Researcher: The target is a glutaredoxin family protein from Burkholderia: MAFTLYGRGWCHLCDEMQVALAPVAAEFHLPVTVIDIDTDPALVERYDEDVPVLLLDGVEMCRHRFDEGAVRTALSRRPAGSGA

The starting binder is a nanobody: QVQLVESGGGLVQAGGSLRLSCAASGYTSDIYVMGWFRQAPGKEREGVAAMKIITGTALYADSVKGRFTISRDKGKNTVYLQMDSLKPEDTATYYCAAFLGYDYRLYEIQWGQGTQVTVSS

Structure prediction before any mutation:
């Protein structure tokens, strides 16, 4: 399981989402990959006015503002791992 | 390894001010968020303020907005919590936390030892 956050430089909302996500990601020991959409023209075309966009394993959790409830619900619906 | 050392706690009267410091040492390059949490007796630990270290972007708990300010030094290894207009309900042990992020690695939290803040009426 991993988070992906599409964002850009000089993006206050993107920074706020990173700050808000940090405690949740740490609690669940999940990596966060931040992708700067300005490094790829296809990503700019797709996400330009939508960043930040947060995904968990490719599924969109929220955009613009962190939705802790949606994220925690998605985390609780994951299987407890095959070995748990 | 990262170590965090808090300082600046103490006893202060309501309406007063304190400034907490949290100095990070060791392998600090993976720290991407630092923040302050607090725990009053019989209560759960709660977030107070946190900052993305590279950009300085900060978030605050609603109960402290307008009264507390998180900041950092130029080396980005020390964060501060300026606490103004203190109230008795701000009485708690205050903990610094560092959230370590690393490409394709799990996040980890490093905690400080805590510093006591007591606000008398």
């Amino acid at each position: 399981m991993a988070f992906t956050l599409y964002g850009r430089g000089w993006c206050h909302l993107c920074d706020e989402m990173q700050v808000a996500l940090a405690p949740v990601a740490a609690e669940f020991h999940l990596p966060v990959t931040v992708i700067d959409i300005d490094t790829d023209p296809a990503l700019v075309e797709r996400y330009d006015e939508d960043v930040p966009v947060l995904l968990l394993d490719g599924v969109e959790m929220c955009r613009h503002r962190f939705d802790e409830g949606a994220v925690r619900t998605a985390l609780s619906r994951r299987p407890a791992g095959s070995g748990a | 390894q990262v170590q965090l050392v808090e300082s600046g706690g103490g006893l202060v009267q309501a309406g007063g001010s304190l400034r907490l410091s949290c100095a990070a040492s060791g392998y600090t390059s993976d720290i991407y968020v630092m923040g302050w949490f607090r725990q009053a007796p019989g209560k759960e630990r709660e977030g107070v303020a946190a900052m993305k270290i590279i950009t300085g972007t900060a978030l605050y708990a609603d109960s402290v907005k307008g009264r507390f300010t998180i900041s950092r030094d130029k080396g980005k290894n020390t964060v501060y919590l300026q606490m103004d207009s203190l109230k008795p309900e701000d009485t708690a042990t205050y903990y610094c936390a560092a959230f370590l992020g690393y490409d394709y690695r799990l996040y980890e939290i490093q905690w400080g030892q805590g510093t006591q803040v007591t606000v008398s009426s």

Where do they meet?

Modeller: Mainly along a target helix, polar at Asp15, Glu16 and Gln18, then nonpolar from Val19 to Ala26, and on the loop and strand beyond it. The binder's CDR2 loop covers the polar end, CDR1 the middle and CDR3 the far end. Numbering is sequential along each chain, not an antibody scheme. All structures and binding outcomes here are computed, not measured.

Researcher: What does changing the binder's leucine 106 to aspartate do in CDR3?

Modeller: Predicted binding is reduced. Leucine rests against the target's His29 and Leu30, whereas the aspartate variant finds no reliable pose, perhaps for want of that nonpolar contact. Only improvements are carried forward, so leucine stays.

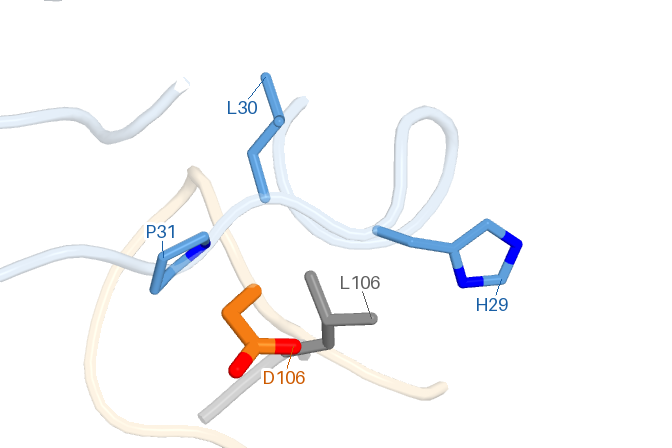
Leucine 106 to aspartate, overlaid on the earlier pose, with the old side chain gray, the new orange, and target His29, Leu30 and Pro31 blue. Only one of the repeated predictions is pictured each time, with dashes for its possible hydrogen bonds; the text follows the consensus of the predictions, so the two can differ.

Researcher: And leucine 106 to proline?

Modeller: It is predicted to bind better and becomes the best design so far. Proline keeps both contacts, and the binder's Tyr107 gains a backbone-to-backbone hydrogen bond with target Leu30. Proline's ring restricts the backbone, which may hold the loop in position for that bond.

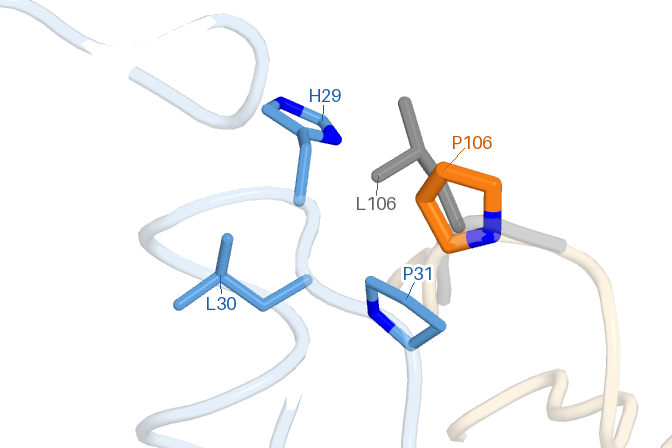
Leucine 106 to proline, beside target His29, Leu30 and Pro31.

Researcher: What about valine 33 to glutamine, in CDR1?

Modeller: Predicted binding is greatly reduced. Valine sits against the target's Val19 and Ala22, and with glutamine no dependable pose emerges. A longer, polar side chain probably suits this hydrophobic patch poorly.

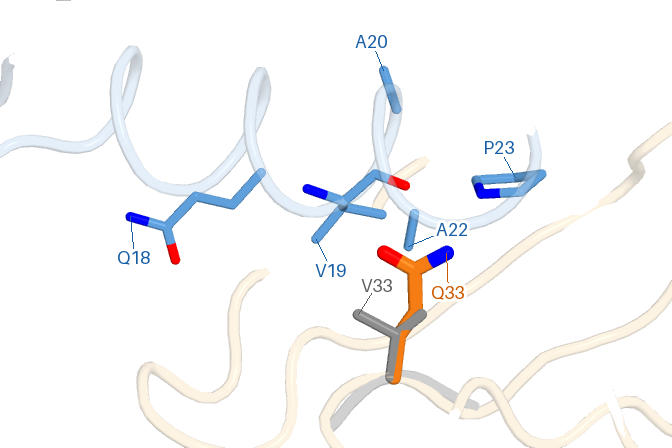
Valine 33 to glutamine, overlaid on the earlier pose, near target Val19 and Ala22.

Researcher: Leucine 59 to arginine, in CDR2?

Modeller: That is predicted to bind far worse. Leucine covers target Glu16, Val19 and Ala20, while arginine leaves the binder's placement uncertain. Despite the nearby acid, this spot seems to need hydrophobic packing.

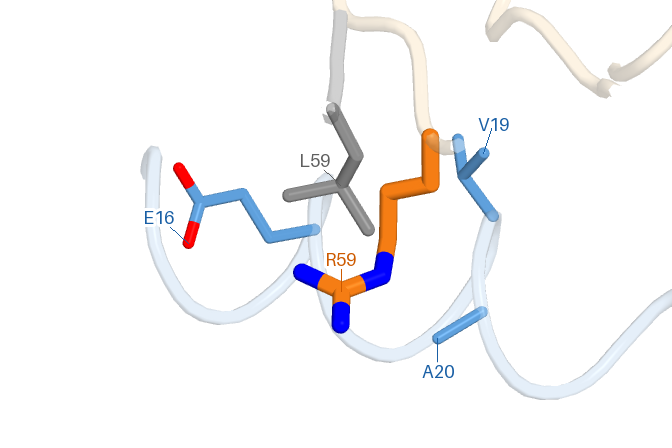
Leucine 59 to arginine, with target Glu16, Val19 and Ala20.

Researcher: How does proline 106 to isoleucine fare?

Modeller: Predicted binding is reduced. Proline's packing against target His29 and Leu30 gives way to glancing contact with Leu30, Pro31 and Val32. The binder's Lys52 gains contact with target Gln18, but its Tyr107 loses the backbone hydrogen bond, consistent with proline shaping the loop.

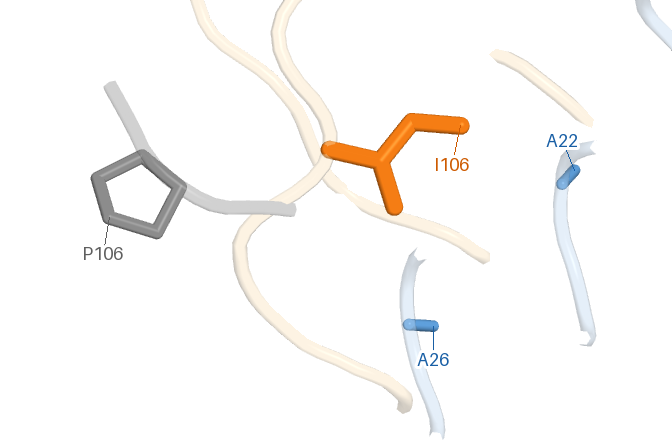
Proline 106 to isoleucine, with the old binder overlaid on the new pose and target Ala22 and Ala26 drawn.

Researcher: And tyrosine 32 to asparagine, in CDR1?

Modeller: The variant is predicted to bind much worse. Tyrosine hydrogen-bonds to target Gln18 and lies against both it and Ala22. Asparagine yields no trustworthy pose; it can form hydrogen bonds too, but probably lacks the ring's reach and surface.

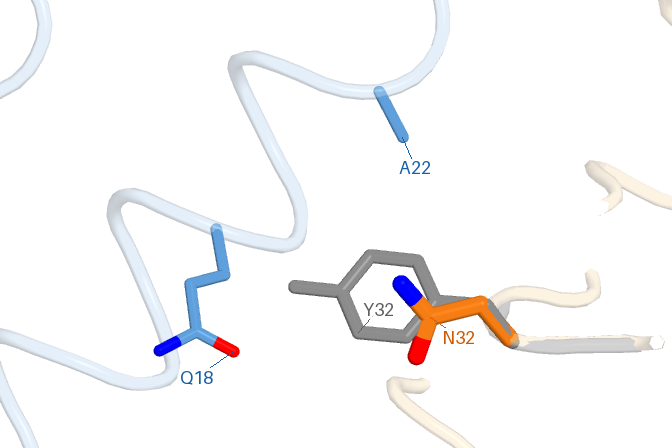
Tyrosine 32 to asparagine, overlaid on the earlier pose, near target Gln18 and Ala22.

Researcher: What comes of tyrosine 107 to isoleucine, in CDR3?

Modeller: Predicted binding is improved, making this the best design so far. Isoleucine gives up target Ala22 but keeps Ala25, Ala26, Val32 and the backbone bond to Leu30. The binder's Lys52 also gains contact with target Gln18. A smaller aliphatic group may fit these nonpolar residues more comfortably.

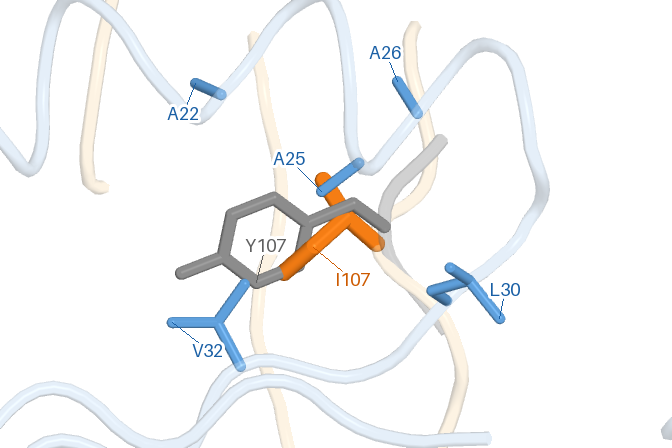
Tyrosine 107 to isoleucine, among target Ala22, Ala25, Ala26, Leu30 and Val32.

Researcher: Tyrosine 104 to threonine, in the same loop?

Modeller: Predicted binding is essentially unchanged, so tyrosine stays. Neither residue touches the target consistently. The binder's Asp103 gains a backbone hydrogen bond to target Thr33 while its Ile109 loses target Ala26, changes that may offset each other.

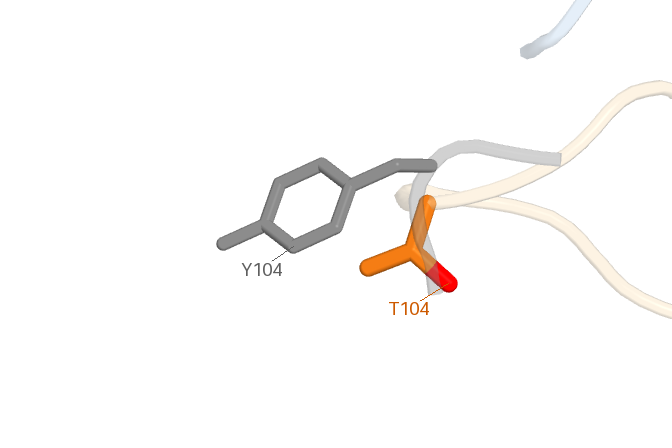
Tyrosine 104 to threonine, with no target residue close enough to draw.

Researcher: What about proline 106 to aspartate?

Modeller: This step reduces predicted binding. Aspartate keeps target His29 but loses Leu30, although the binder's Tyr32 gains contact with target Gln18. As with the earlier aspartate, a charged group seems a poor replacement for a nonpolar one here.

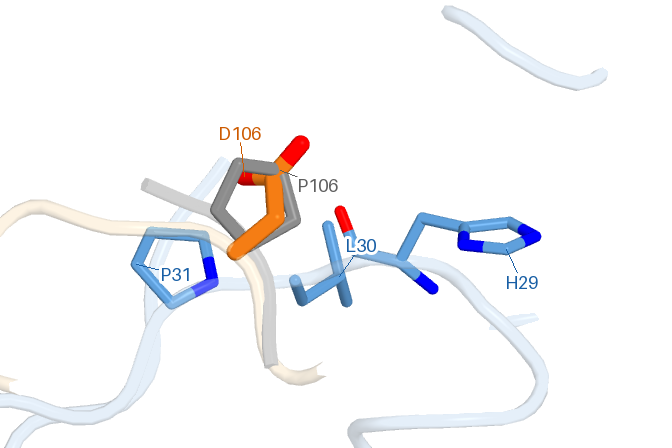
Proline 106 to aspartate, beside target His29, Leu30 and Pro31.

Researcher: And phenylalanine 99 to tryptophan, in CDR3?

Modeller: Predicted binding is sharply reduced. Phenylalanine lies across target Ala22, Pro23 and Ala26. With tryptophan there is no convincing pose, suggesting that the larger ring does not fit against the helix.

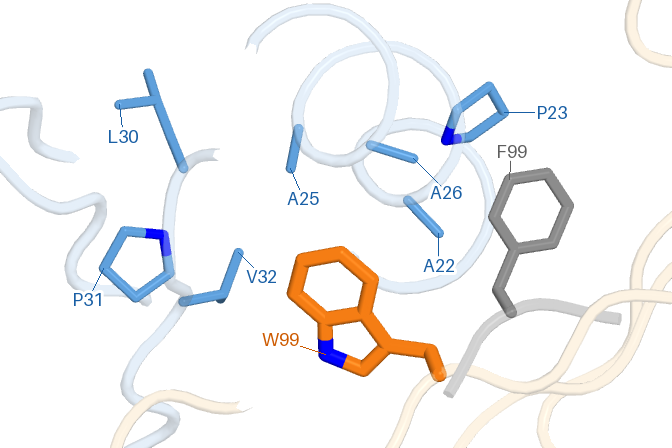
Phenylalanine 99 to tryptophan, near target Ala22, Pro23 and Ala26.

Researcher: Proline 106 to phenylalanine?

Modeller: It is predicted to bind far worse. The ring retains target His29 and Leu30 and adds Pro31, but the binder's Ile107 loses its backbone bond to Leu30. Extra side-chain contact apparently cannot make up for disturbed backbone pairing.

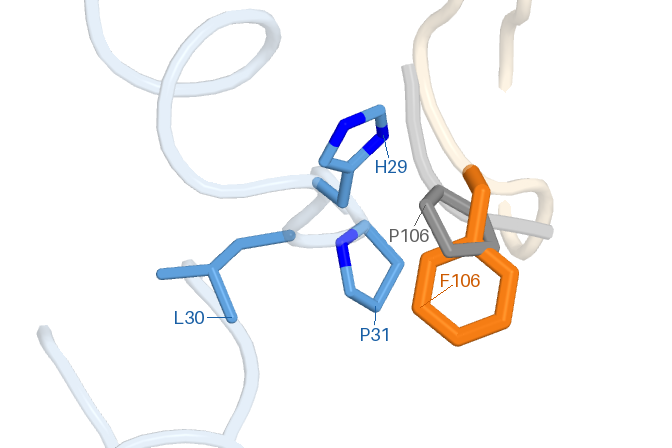
Proline 106 to phenylalanine, beside target His29, Leu30 and Pro31.

Researcher: What happens with isoleucine 107 to arginine?

Modeller: Predicted binding is greatly reduced. Isoleucine nestles against target Ala25, Ala26 and Val32, whereas the arginine variant cannot be placed reliably. Those side chains offer nothing to pair with a charge, which is a likely cause.

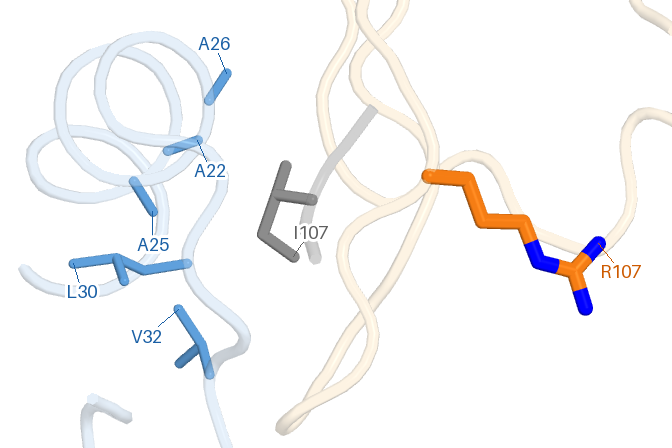
Isoleucine 107 to arginine, overlaid on the earlier pose, near target Ala25, Ala26 and Val32.

Researcher: And the opposite charge, isoleucine 107 to glutamate?

Modeller: That too is predicted to bind much worse. Isoleucine's packing and backbone bond again give way to an uncertain pose. Since both charges fail, the cost probably lies in drawing a charged group out of water onto a nonpolar patch.

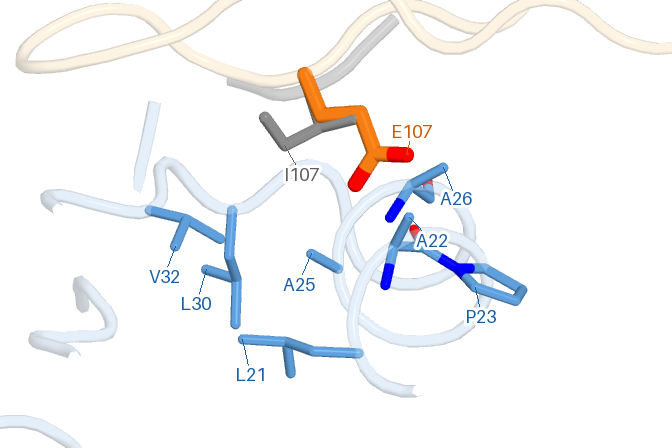
Isoleucine 107 to glutamate, overlaid on the earlier pose, near target Ala25, Ala26 and Val32.

Researcher: How about isoleucine 109 to tyrosine, further along CDR3?

Modeller: The substitution strongly reduces predicted binding. Both residues touch target Ala26, but with tyrosine the binder's Pro106 loses target Leu30. The bulkier ring may push the loop out of position.

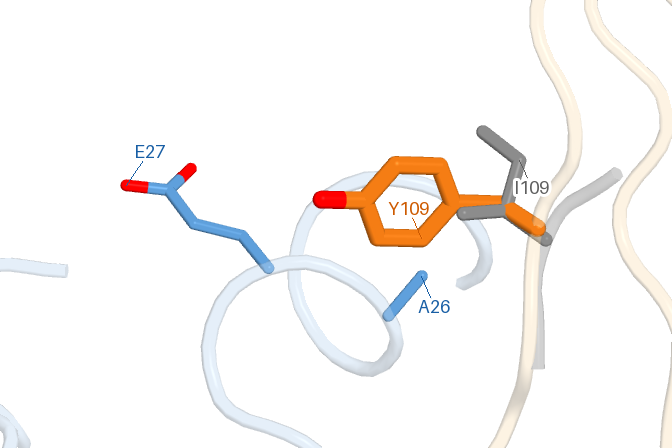
Isoleucine 109 to tyrosine, with target Ala26 and Glu27.

Researcher: Lysine 52 to arginine, in CDR2?

Modeller: Predicted binding is reduced. Either residue forms a salt bridge with target Asp15 and a hydrogen bond to Gln18. Elsewhere, the binder's Tyr102 gains contact with target Val34 and its Asp103 a backbone bond with target Val32, while its Pro106 loses target Leu30. These contacts do not clearly explain the decline.

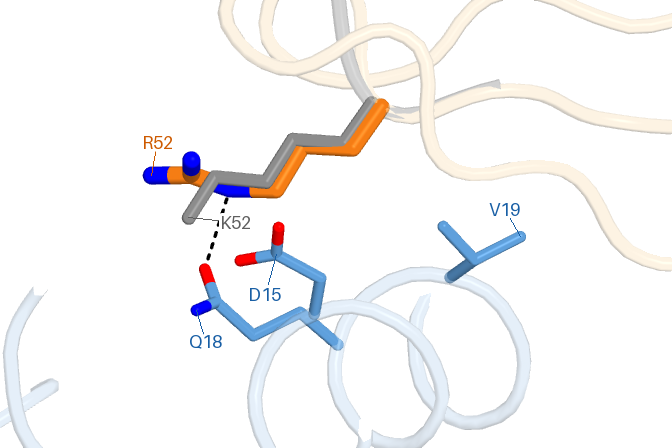
Lysine 52 to arginine, with target Asp15, Gln18 and Val19.

Researcher: What does phenylalanine 99 to valine do?

Modeller: The design is predicted to bind far worse. Valine reaches target Ala22 but not Pro23 or Ala26, and the binder's Tyr32 shifts from target Ala22 to Gln18. Taken with tryptophan, this suggests that phenylalanine is about the size this spot needs.

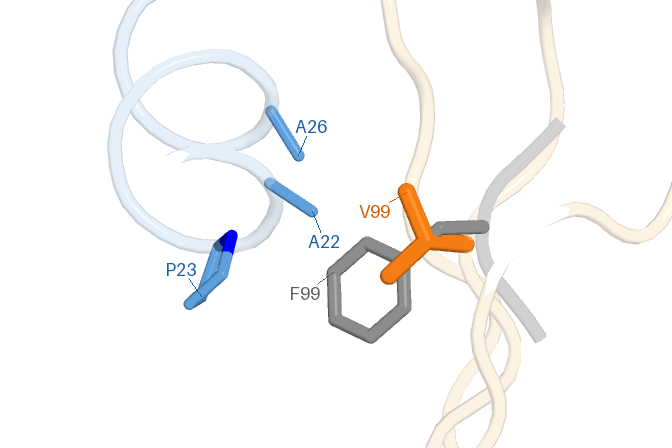
Phenylalanine 99 to valine, with target Ala22, Pro23 and Ala26.

Researcher: And valine 33 to tyrosine?

Modeller: Predicted binding is much reduced. Valine's fit against target Val19 and Ala22 is replaced by no well-defined pose. Tyrosine and glutamine are both larger and more polar than valine, so crowding, polarity or both could be responsible.

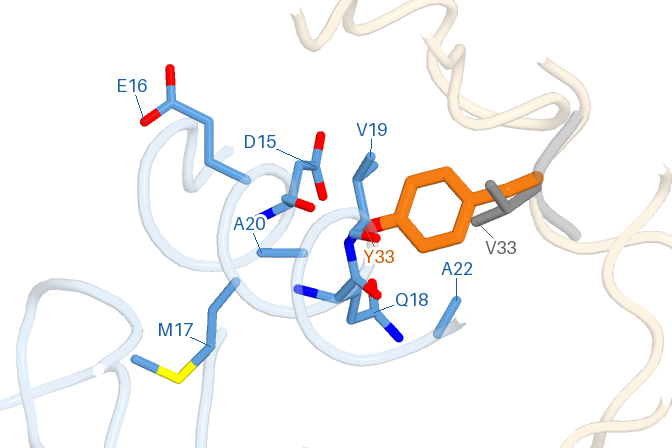
Valine 33 to tyrosine, overlaid on the earlier pose, near target Val19 and Ala22.

Researcher: Threonine 55 to isoleucine, in CDR2?

Modeller: It is predicted to bind much worse. Threonine touches target Asp15 and hydrogen-bonds to it, while isoleucine gives no credible pose. Replacing a hydroxyl with hydrocarbon probably deprives the acid of a partner.

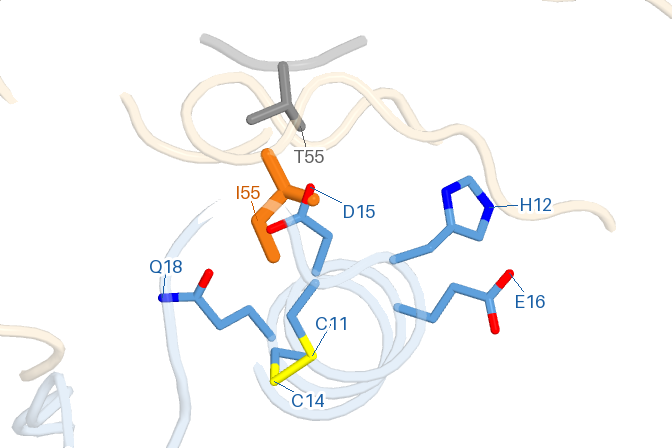
Threonine 55 to isoleucine, overlaid on the earlier pose, near target His12 and Asp15.

Researcher: What about isoleucine 107 to valine?

Modeller: Predicted binding is improved, and valine is kept. It preserves the contacts with target Ala25, Ala26 and Val32 and the backbone bond to Leu30, so contacts alone do not explain the gain. One carbon fewer may simply allow an easier fit.

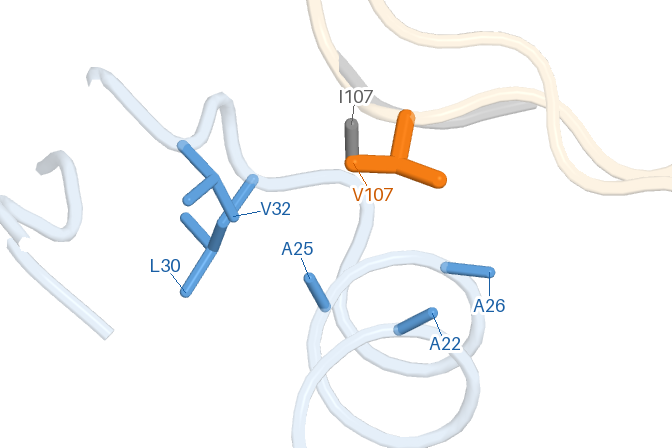
Isoleucine 107 to valine, among target Ala25, Ala26, Leu30 and Val32.

Researcher: Which design is best overall?

Modeller: The one carrying leucine 106 to proline and tyrosine 107 to valine, which is predicted to bind far better than the start: QVQLVESGGGLVQAGGSLRLSCAASGYTSDIYVMGWFRQAPGKEREGVAAMKIITGTALYADSVKGRFTISRDKGKNTVYLQMDSLKPEDTATYYCAAFLGYDYRPVEIQWGQGTQVTVSS

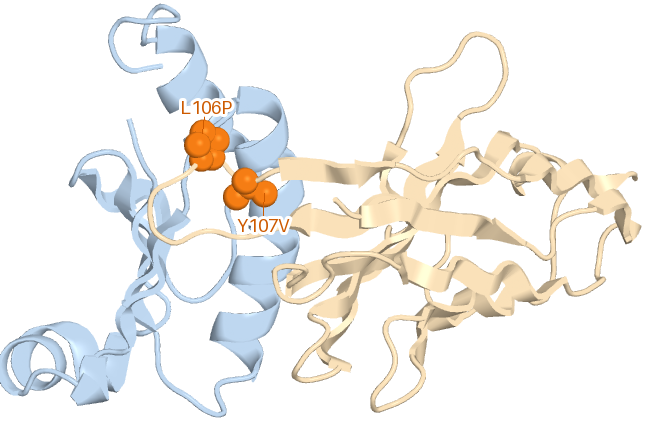
The final complex, with the target pale blue, the binder pale orange and the side chains that differ from the start as orange spheres.

Researcher: So what does this target want from a binder?

Modeller: At the polar end of the helix, the predictions favor hydrogen-bond donors around target Asp15: the binder's Lys52, Thr55 and Thr57, though the last is never varied. Along the nonpolar stretch, they favor closely sized side chains on the binder, with small Val33, aliphatic Leu59 and Ile109, and the rings of Tyr32 and Phe99. At the far end, they favor proline at binder position 106 and a compact hydrophobic residue at 107, whose backbone pairs with target Leu30.

They disfavor charge at binder positions 106 and 107, arginine at 52 or 59, extra bulk at 33, 99 or 109, and losing the ring at 32 or 99 or the hydroxyl at 55.